Interviewer: A tryptophan, the bulkiest of side chains, sits on a helix at this site on a glutaredoxin domain-containing protein from Ardenticatenales.

The target sequence is: MNLFQRKRQRPFIYPTERRDIELVMYARTFGCWDQARAEAWLREHSIPYRVVDISREPGAAERLLHWVGYLSVPTFIIARPGEDEPIAPPEPLNGRRPRGLHRGTLITEPSNEQLLAFLLDHKLVAIADNELAV

The starting minibinder is: QENLTRREMFMRTYRILREYVSPGELDDYLSQMRSMNARELRIFLDFIREQAAKEDRRRGRGGRRRRQ

The two are predicted to dock like this:
Amino acid sequence: MNLFQRKRQRPFIYPTERRDIELVMYARTFGCWDQARAEAWLREHSIPYRVVDISREPGAAERLLHWVGYLSVPTFIIARPGEDEPIAPPEPLNGRRPRGLHRGTLITEPSNEQLLAFLLDHKLVAIADNELAV
Amino acid sequence: QENLTRREMFMRTYRILREYVSPGELDDYLSQMRSMNARELRIFLDFIREQAAKEDRRRGRGGRRRRQ
Repeated sequence: MNLFQRKRQRPFIYPTERRDIELVMYARTFGCWDQARAEAWLREHSIPYRVVDISREPGAAERLLHWVGYLSVPTFIIARPGEDEPIAPPEPLNGRRPRGLHRGTLITEPSNEQLLAFLLDHKLVAIADNELAV
Repeated sequence: QENLTRREMFMRTYRILREYVSPGELDDYLSQMRSMNARELRIFLDFIREQAAKEDRRRGRGGRRRRQ
């Protein structure tokens, strides 16, 4: 049995048709490893996202500093299409470290696993049911 | 070059970055790169190449090459 054809036709993780919200990545022009890794993963799974470059977009660095406390990239938010602010205020940090913390409409410096959980929660991605996924 | 060593990928990434970022930023990148394994550094090199190409188009460097 040739399972490779099934995997190519039905990827394990795929973007949904949801378009009333948008994934926005606050980023730097040359970034860092966390930005490079997340971006590679998003592209591997064909997940749409929009970039806000904090060194070029007016106000972006200030907004990021307000939400996170430092200029942390990549930071992902859930926004209305074309908007650069979260659809609802991010949950407060409550003294916790920001890295990888799901704050409802915002997550900063996530692992690919944490980013997947964040996107599943917002129904921006889905997982295909196949025998290799268990 | 499909089978670059980690050292070769490191040096190529460094040579690209030094043309685009400040010396202080470069030191930060080198510190990050020292902690990457070969697979991670391949991903990072590919990313840096793409960002450099985008930046060249934005700065107009690519445009001067069409006549030279």

How do the two meet?

Designer: Every structure and binding outcome here is predicted by computation, and none is measured. The tryptophan is the target's W33. The binder's M36, E40, I43 and F44 pack against it, and binder Q32 hydrogen-bonds to its backbone. A nearby target loop presents F30 to binder Y20, Y29, F47, Q51 and E55. Binder E50 and E55 also form salt bridges with target R43 and R56, respectively.

Interviewer: Each trial changes the best design so far and is compared with it. What happens with Y20→I in the binder's first helix?

Designer: It ranks far worse. Y20 packs against target F30, whereas the isoleucine variant has no reliable docking arrangement. A shorter, branched side chain may be a poor substitute for a ring there.

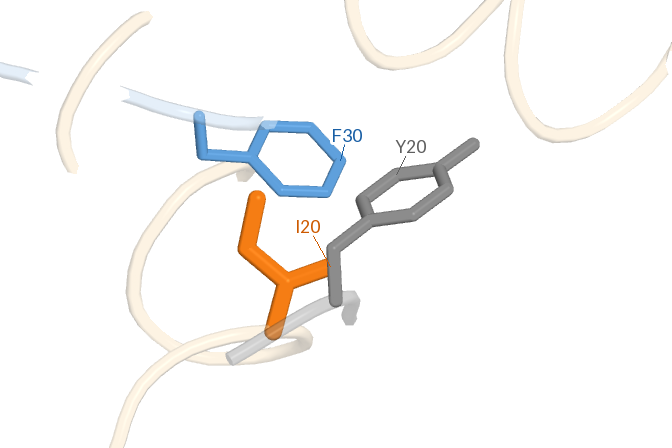
Y20→I beside target F30, with the old side chain in gray, the new one in orange and target residues in blue. The close-ups each come from a single predicted structure, whose polar contacts are dashed; the text follows the consensus of the predictions, so the two can differ.

Interviewer: And Y20→F + Q32→L?

Designer: The pair ranks far worse. The ring that meets target F30 loses its hydroxyl, and leucine cannot make the hydrogen bond that binder Q32, in the second helix, forms with the target's W33 backbone. The predicted placement becomes uncertain, and either change could be responsible.

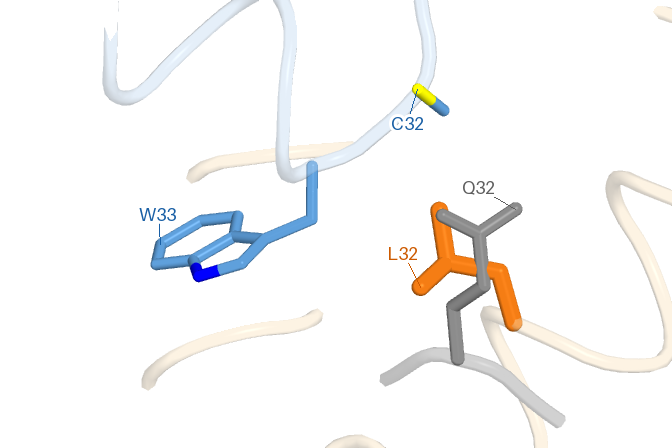
Q32→L with target C32 and W33.

Interviewer: What about I43→V in the binder's third helix?

Designer: That ranks worse. Both side chains touch target W33, so the contacts show no obvious loss. Valine is a carbon smaller and less suited to helices, which could loosen the fit.

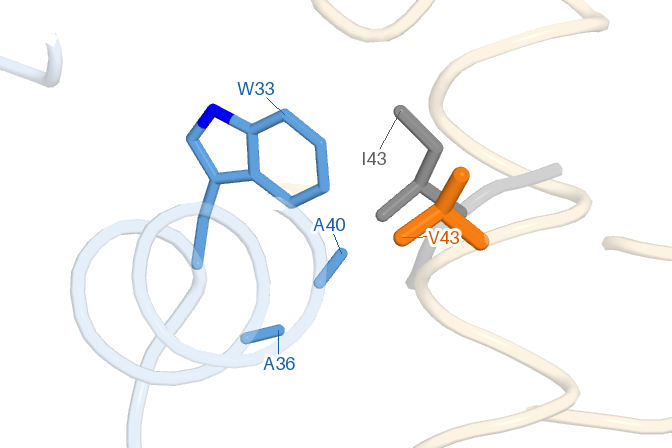
I43→V with target W33, A36 and A40.

Interviewer: Farther along that helix, how does E55→L fare?

Designer: Far worse is how it ranks. Binder E55 lies against target F30 and pairs with target R56. Leucine has no charge for that pairing, and the complex no longer settles convincingly. This trial cannot separate the lost charge from the new branched shape.

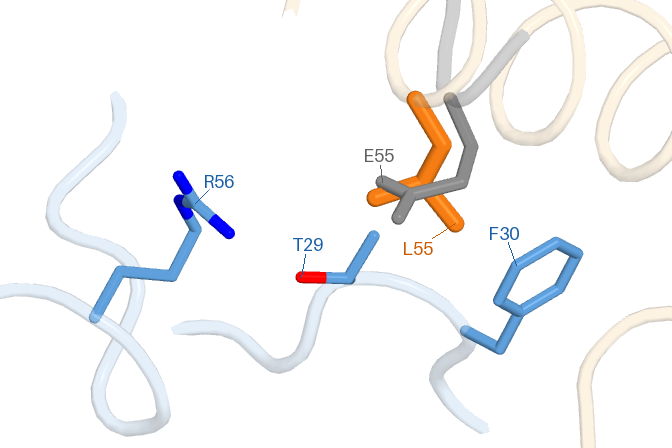
E55→L with target T29, F30 and R56.

Interviewer: What does I43→P do?

Designer: The design ranks far worse. Isoleucine's packing on target W33 gives way to an uncertain binding arrangement. Proline lacks the backbone hydrogen that helices rely on, so it probably distorts the helix facing the tryptophan.

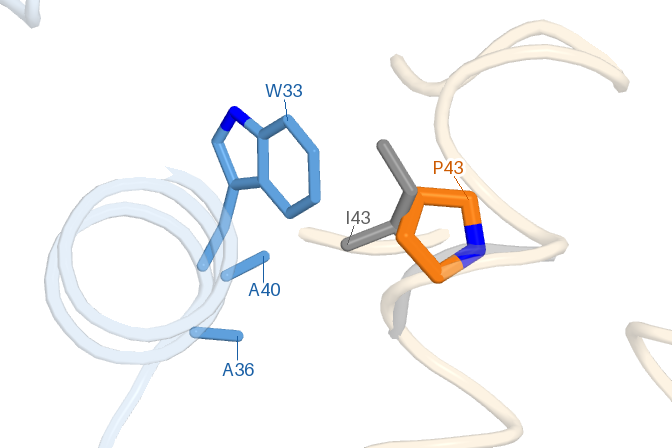
I43→P laid onto the earlier design's pose, with target W33, A36 and A40.

Interviewer: And R39→K, also in the binder's third helix?

Designer: It ranks better and becomes the best design so far. Neither the arginine nor the lysine keeps a consistent contact with the target, and both are positive. The contacts do not explain the gain, which may arise within the binder.

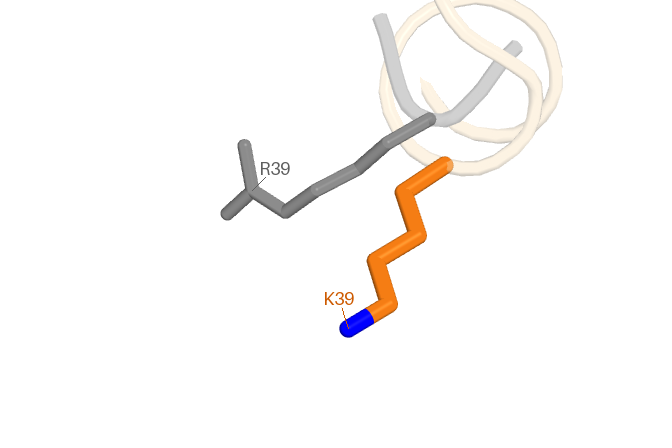
R39→K, with no target residue close enough to be drawn.

Interviewer: With K39 carried forward, what comes of E40→F?

Designer: This variant ranks far worse. Binder E40 packs on target W33, and one might expect a ring to do that well, yet no dependable complex emerges. The position may lack room for the ring or need a polar tip facing water.

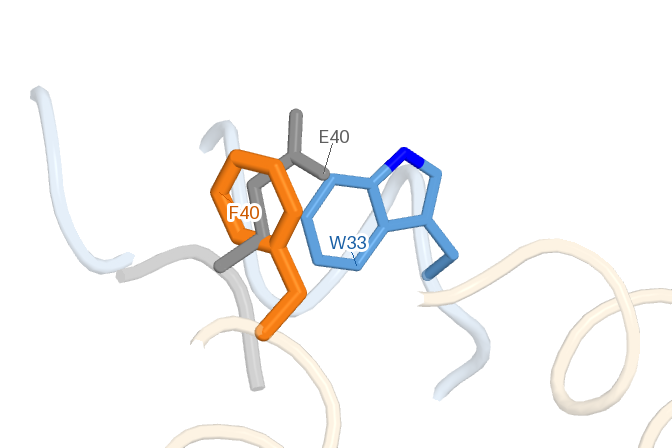
E40→F beside target W33.

Interviewer: How about M36→E, in the loop before the binder's third helix?

Designer: It ranks far worse. Methionine lays a flexible, nonpolar chain against target W33, while the glutamate variant cannot be placed with confidence. Putting a charge against that ring probably carries a cost in lost hydration.

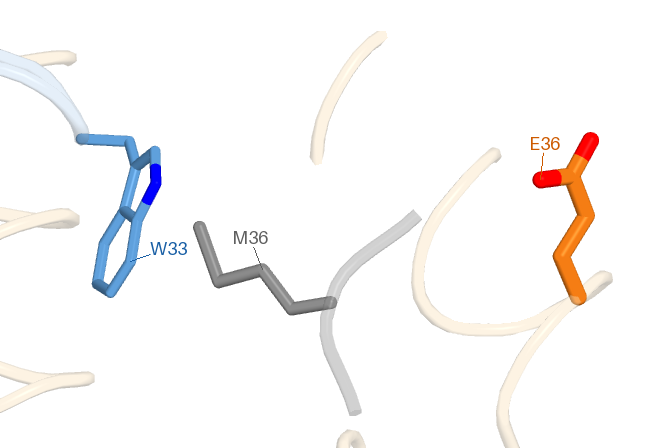
M36→E laid onto the earlier design's pose, with target W33.

Interviewer: What follows from F47→L in the third helix?

Designer: A design that ranks far worse. Binder F47 spans target F30, G31, Q35 and A36, linking the loop and the helix. Leucine reaches only target A36 and A40, and binder Y29 loses its hydrogen bond to the target's G31 backbone. Leucine is hydrophobic too, but apparently too small to bridge the site.

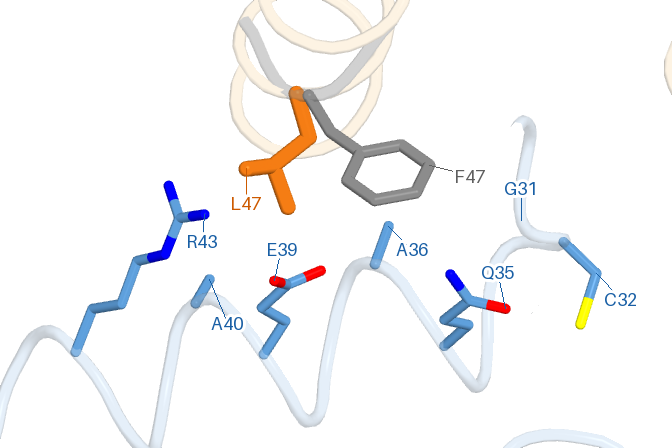
F47→L with target G31, C32, Q35, A36, E39, A40 and R43.

Interviewer: And Y29→H, in the binder's second helix?

Designer: Histidine ranks better, so this is now the best design so far. The tyrosine it replaces packs on target G31 and hydrogen-bonds to the backbone of target F30 and G31. H29 keeps the F30 bond and packs on target G31 and C32, although binder F47 slips away from F30. A smaller polar ring may sit more comfortably against this loop.

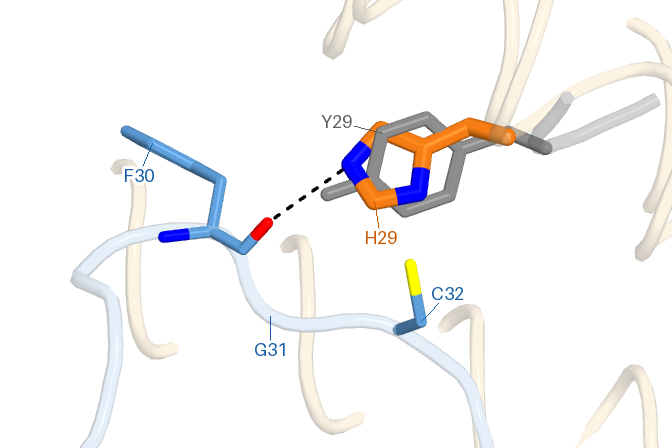
Y29→H with target F30, G31 and C32.

Interviewer: Building on K39 and H29, what about F44→Y + Q51→S, both in the third helix?

Designer: Together they rank better, and both are carried forward. Binder Y44 packs on target C32, W33 and A36, as the phenylalanine does. Binder S51 keeps glutamine's contact with target F30 and adds a hydrogen bond to the target's T29 backbone, one that Q51 makes in the starting design but not in the design just before this trial.

Around them, binder F47 returns to target F30 and binder L17 leaves it. Binder H29 trades its backbone bond and G31 contact for packing on F30. The loop may be better seated overall, but neither change can take the credit alone.

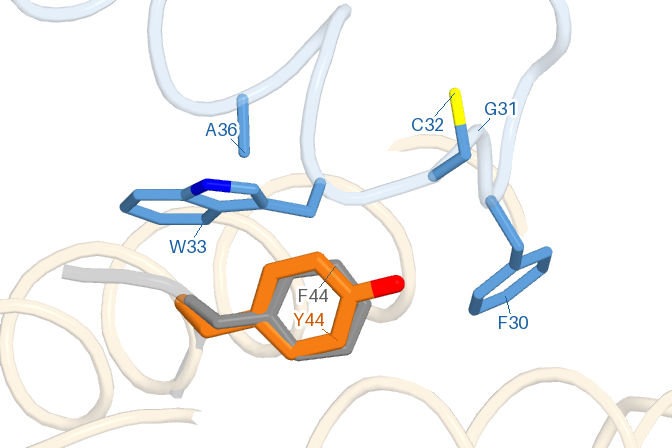
F44→Y with target F30, G31, C32, W33 and A36.

Interviewer: How does M36→E fare on this updated design?

Designer: It ranks far worse here too. Methionine's contact with target W33 is again replaced by an unreliable docking. The same result in both settings strengthens the inference that this spot suits a nonpolar side chain.

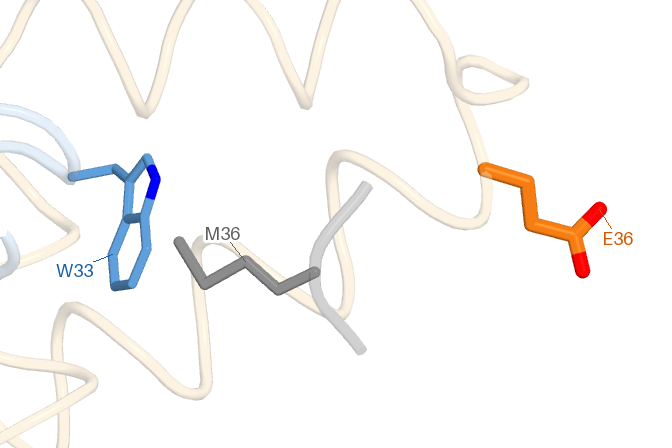
M36→E laid onto the earlier design's pose, beside target W33.

Interviewer: What about E40→D?

Designer: It ranks about the same, and the best design so far keeps E40. Aspartate still packs on target W33. Taken with the phenylalanine trial, this suggests that acidic character or modest size matters more here than exact length.

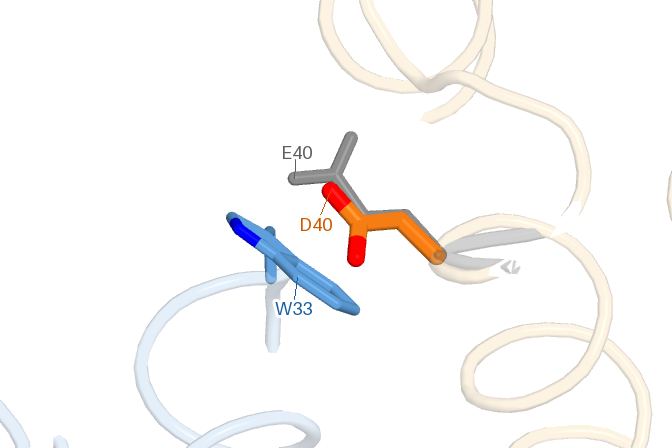
E40→D beside target W33.

Interviewer: And F47→L, now that H29, Y44 and S51 are present?

Designer: Once again it ranks far worse. Leucine retains only target A36, giving up F30, G31 and Q35. Binder L17 and A52 pick up contacts with target F30, but these do not seem to replace a ring lying across the site.

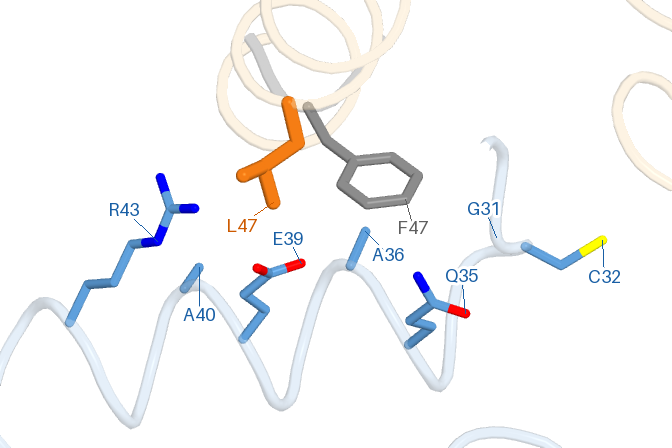
F47→L with target G31, C32, Q35, A36, E39, A40 and R43.

Interviewer: What happens with E55→A?

Designer: The ranking is essentially unchanged, so E55 stays. Alanine still touches target F30. The salt bridge to target R56 disappears, while binder R58 gains a hydrogen bond to target T29. The bridge therefore looks dispensable here. Leucine's result may owe more to its shape than to the missing charge, though that trial uses an earlier design.

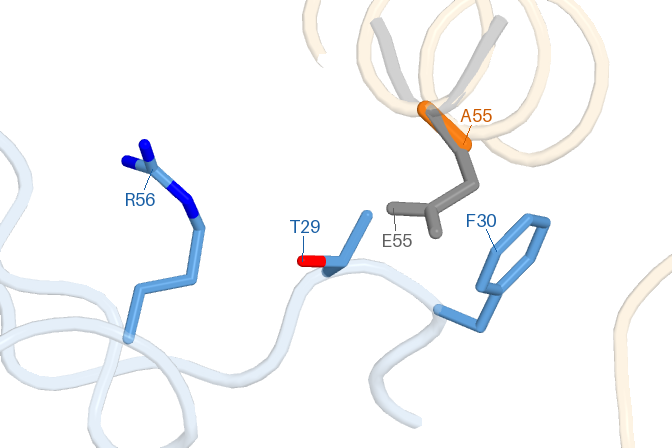
E55→A with target T29, F30 and R56.

Interviewer: And Y44→K + E55→A?

Designer: That combination ranks far worse. No trustworthy arrangement remains to replace Y44's packing on target C32, W33 and A36 or E55's contacts with target F30 and R56. Since E55→A alone makes little difference to this same design, the lysine is the likely cause, bringing a charge to a largely nonpolar patch.

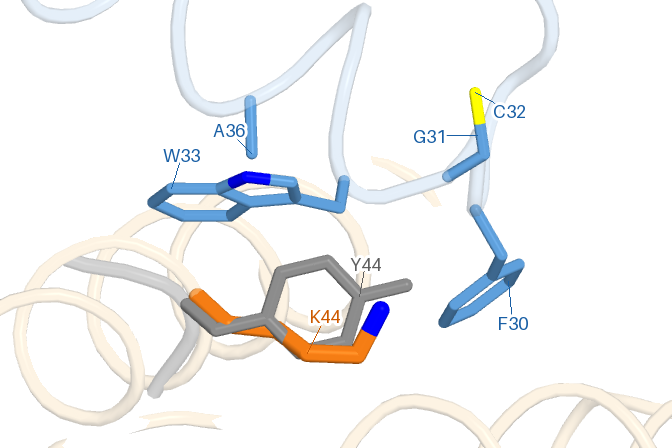
Y44→K laid onto the earlier design's pose, with target F30, G31, C32, W33 and A36.

Interviewer: What about Y44→I, which is uncharged?

Designer: Isoleucine ranks far worse. It keeps target W33 but loses C32 and A36. Binder I43 picks up target A36, and binder H29 gains target C32 and a bond to the F30 backbone, while both H29 and binder F47 stop packing on F30. Being hydrophobic seems insufficient at this position without the breadth of a ring.

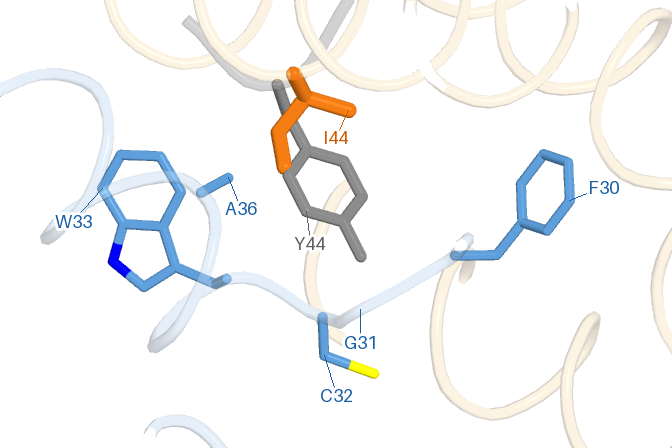
Y44→I with target F30, G31, C32, W33 and A36.

Interviewer: How does H29→V compare?

Designer: It ranks worse. Histidine packs on target F30, whereas valine has no lasting contact with the target. Binder F47 also loses F30, although binder Y44 gains a hydrogen bond to the target's G31 backbone. Valine is probably too short to reach the loop.

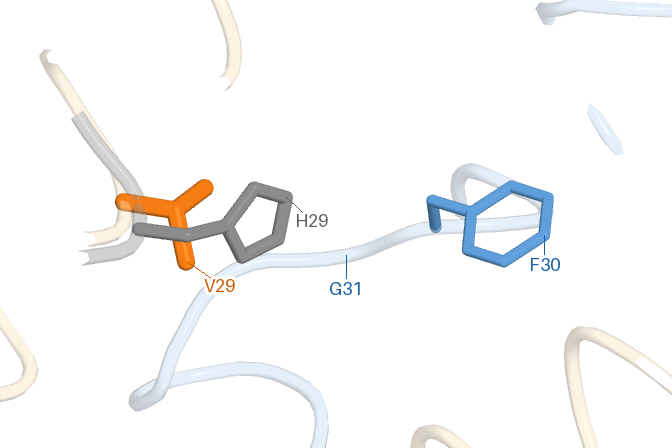
H29→V with target F30 and G31.

Interviewer: And Y44→R?

Designer: Arginine ranks far worse. The tyrosine's packing on target C32, W33 and A36 gives way to a complex with no clear placement. Arginine has a flat end, but it is charged and flexible, which appears to suit this patch poorly.

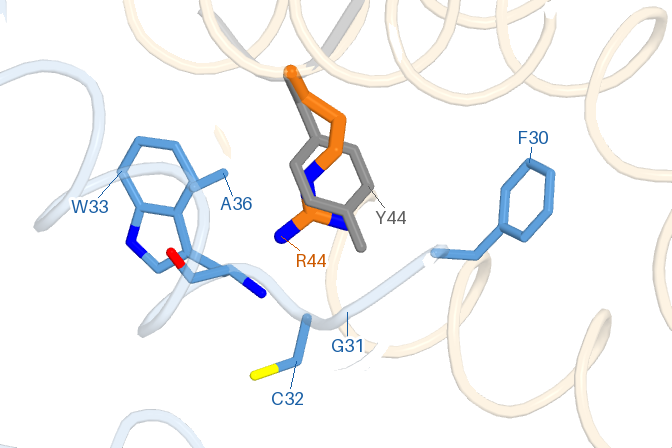
Y44→R laid onto the earlier design's pose, with target F30, G31, C32, W33 and A36.

Interviewer: Which design comes out best overall?

Designer: The one carrying R39→K + Y29→H + F44→Y + Q51→S. It ranks far better than the start, and its interface is predicted with confidence.

Its sequence is: QENLTRREMFMRTYRILREYVSPGELDDHLSQMRSMNAKELRIYLDFIRESAAKEDRRRGRGGRRRRQ

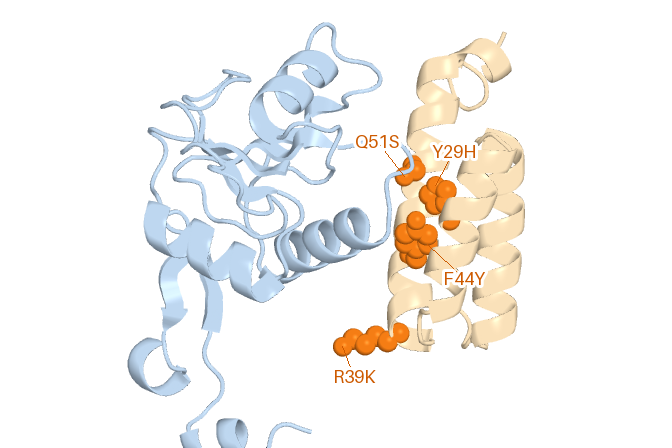
The whole final complex, with the target in pale blue, the binder in pale orange and the side chains that differ from the start as orange spheres.

Interviewer: So what does this target want from a binder?

Designer: The predictions favor close packing around target W33 and F30, with aromatic rings at binder positions 44 and 47. Tyrosine or phenylalanine at 44 covers target C32, W33 and A36, and phenylalanine at 47 joins the target's loop to its helix. Around W33, they favor methionine at binder position 36, isoleucine at 43 and either acidic residue at 40. Binder Q32 supplies a backbone hydrogen bond, though it is never tested alone.

On the F30 side, they favor keeping binder Y20 and placing histidine at 29. Serine at 51 fits too, with support only alongside Y44. Binder position 55 accepts glutamate or alanine, so its salt bridge appears optional, and lysine is preferred to arginine at 39 for reasons the contacts leave open.

What they disfavor in the binder is an aliphatic side chain in place of the ring at 20, 29, 44 or 47, glutamate at 36, a positive charge at 44, phenylalanine at 40, leucine at 55, and valine or especially proline at 43.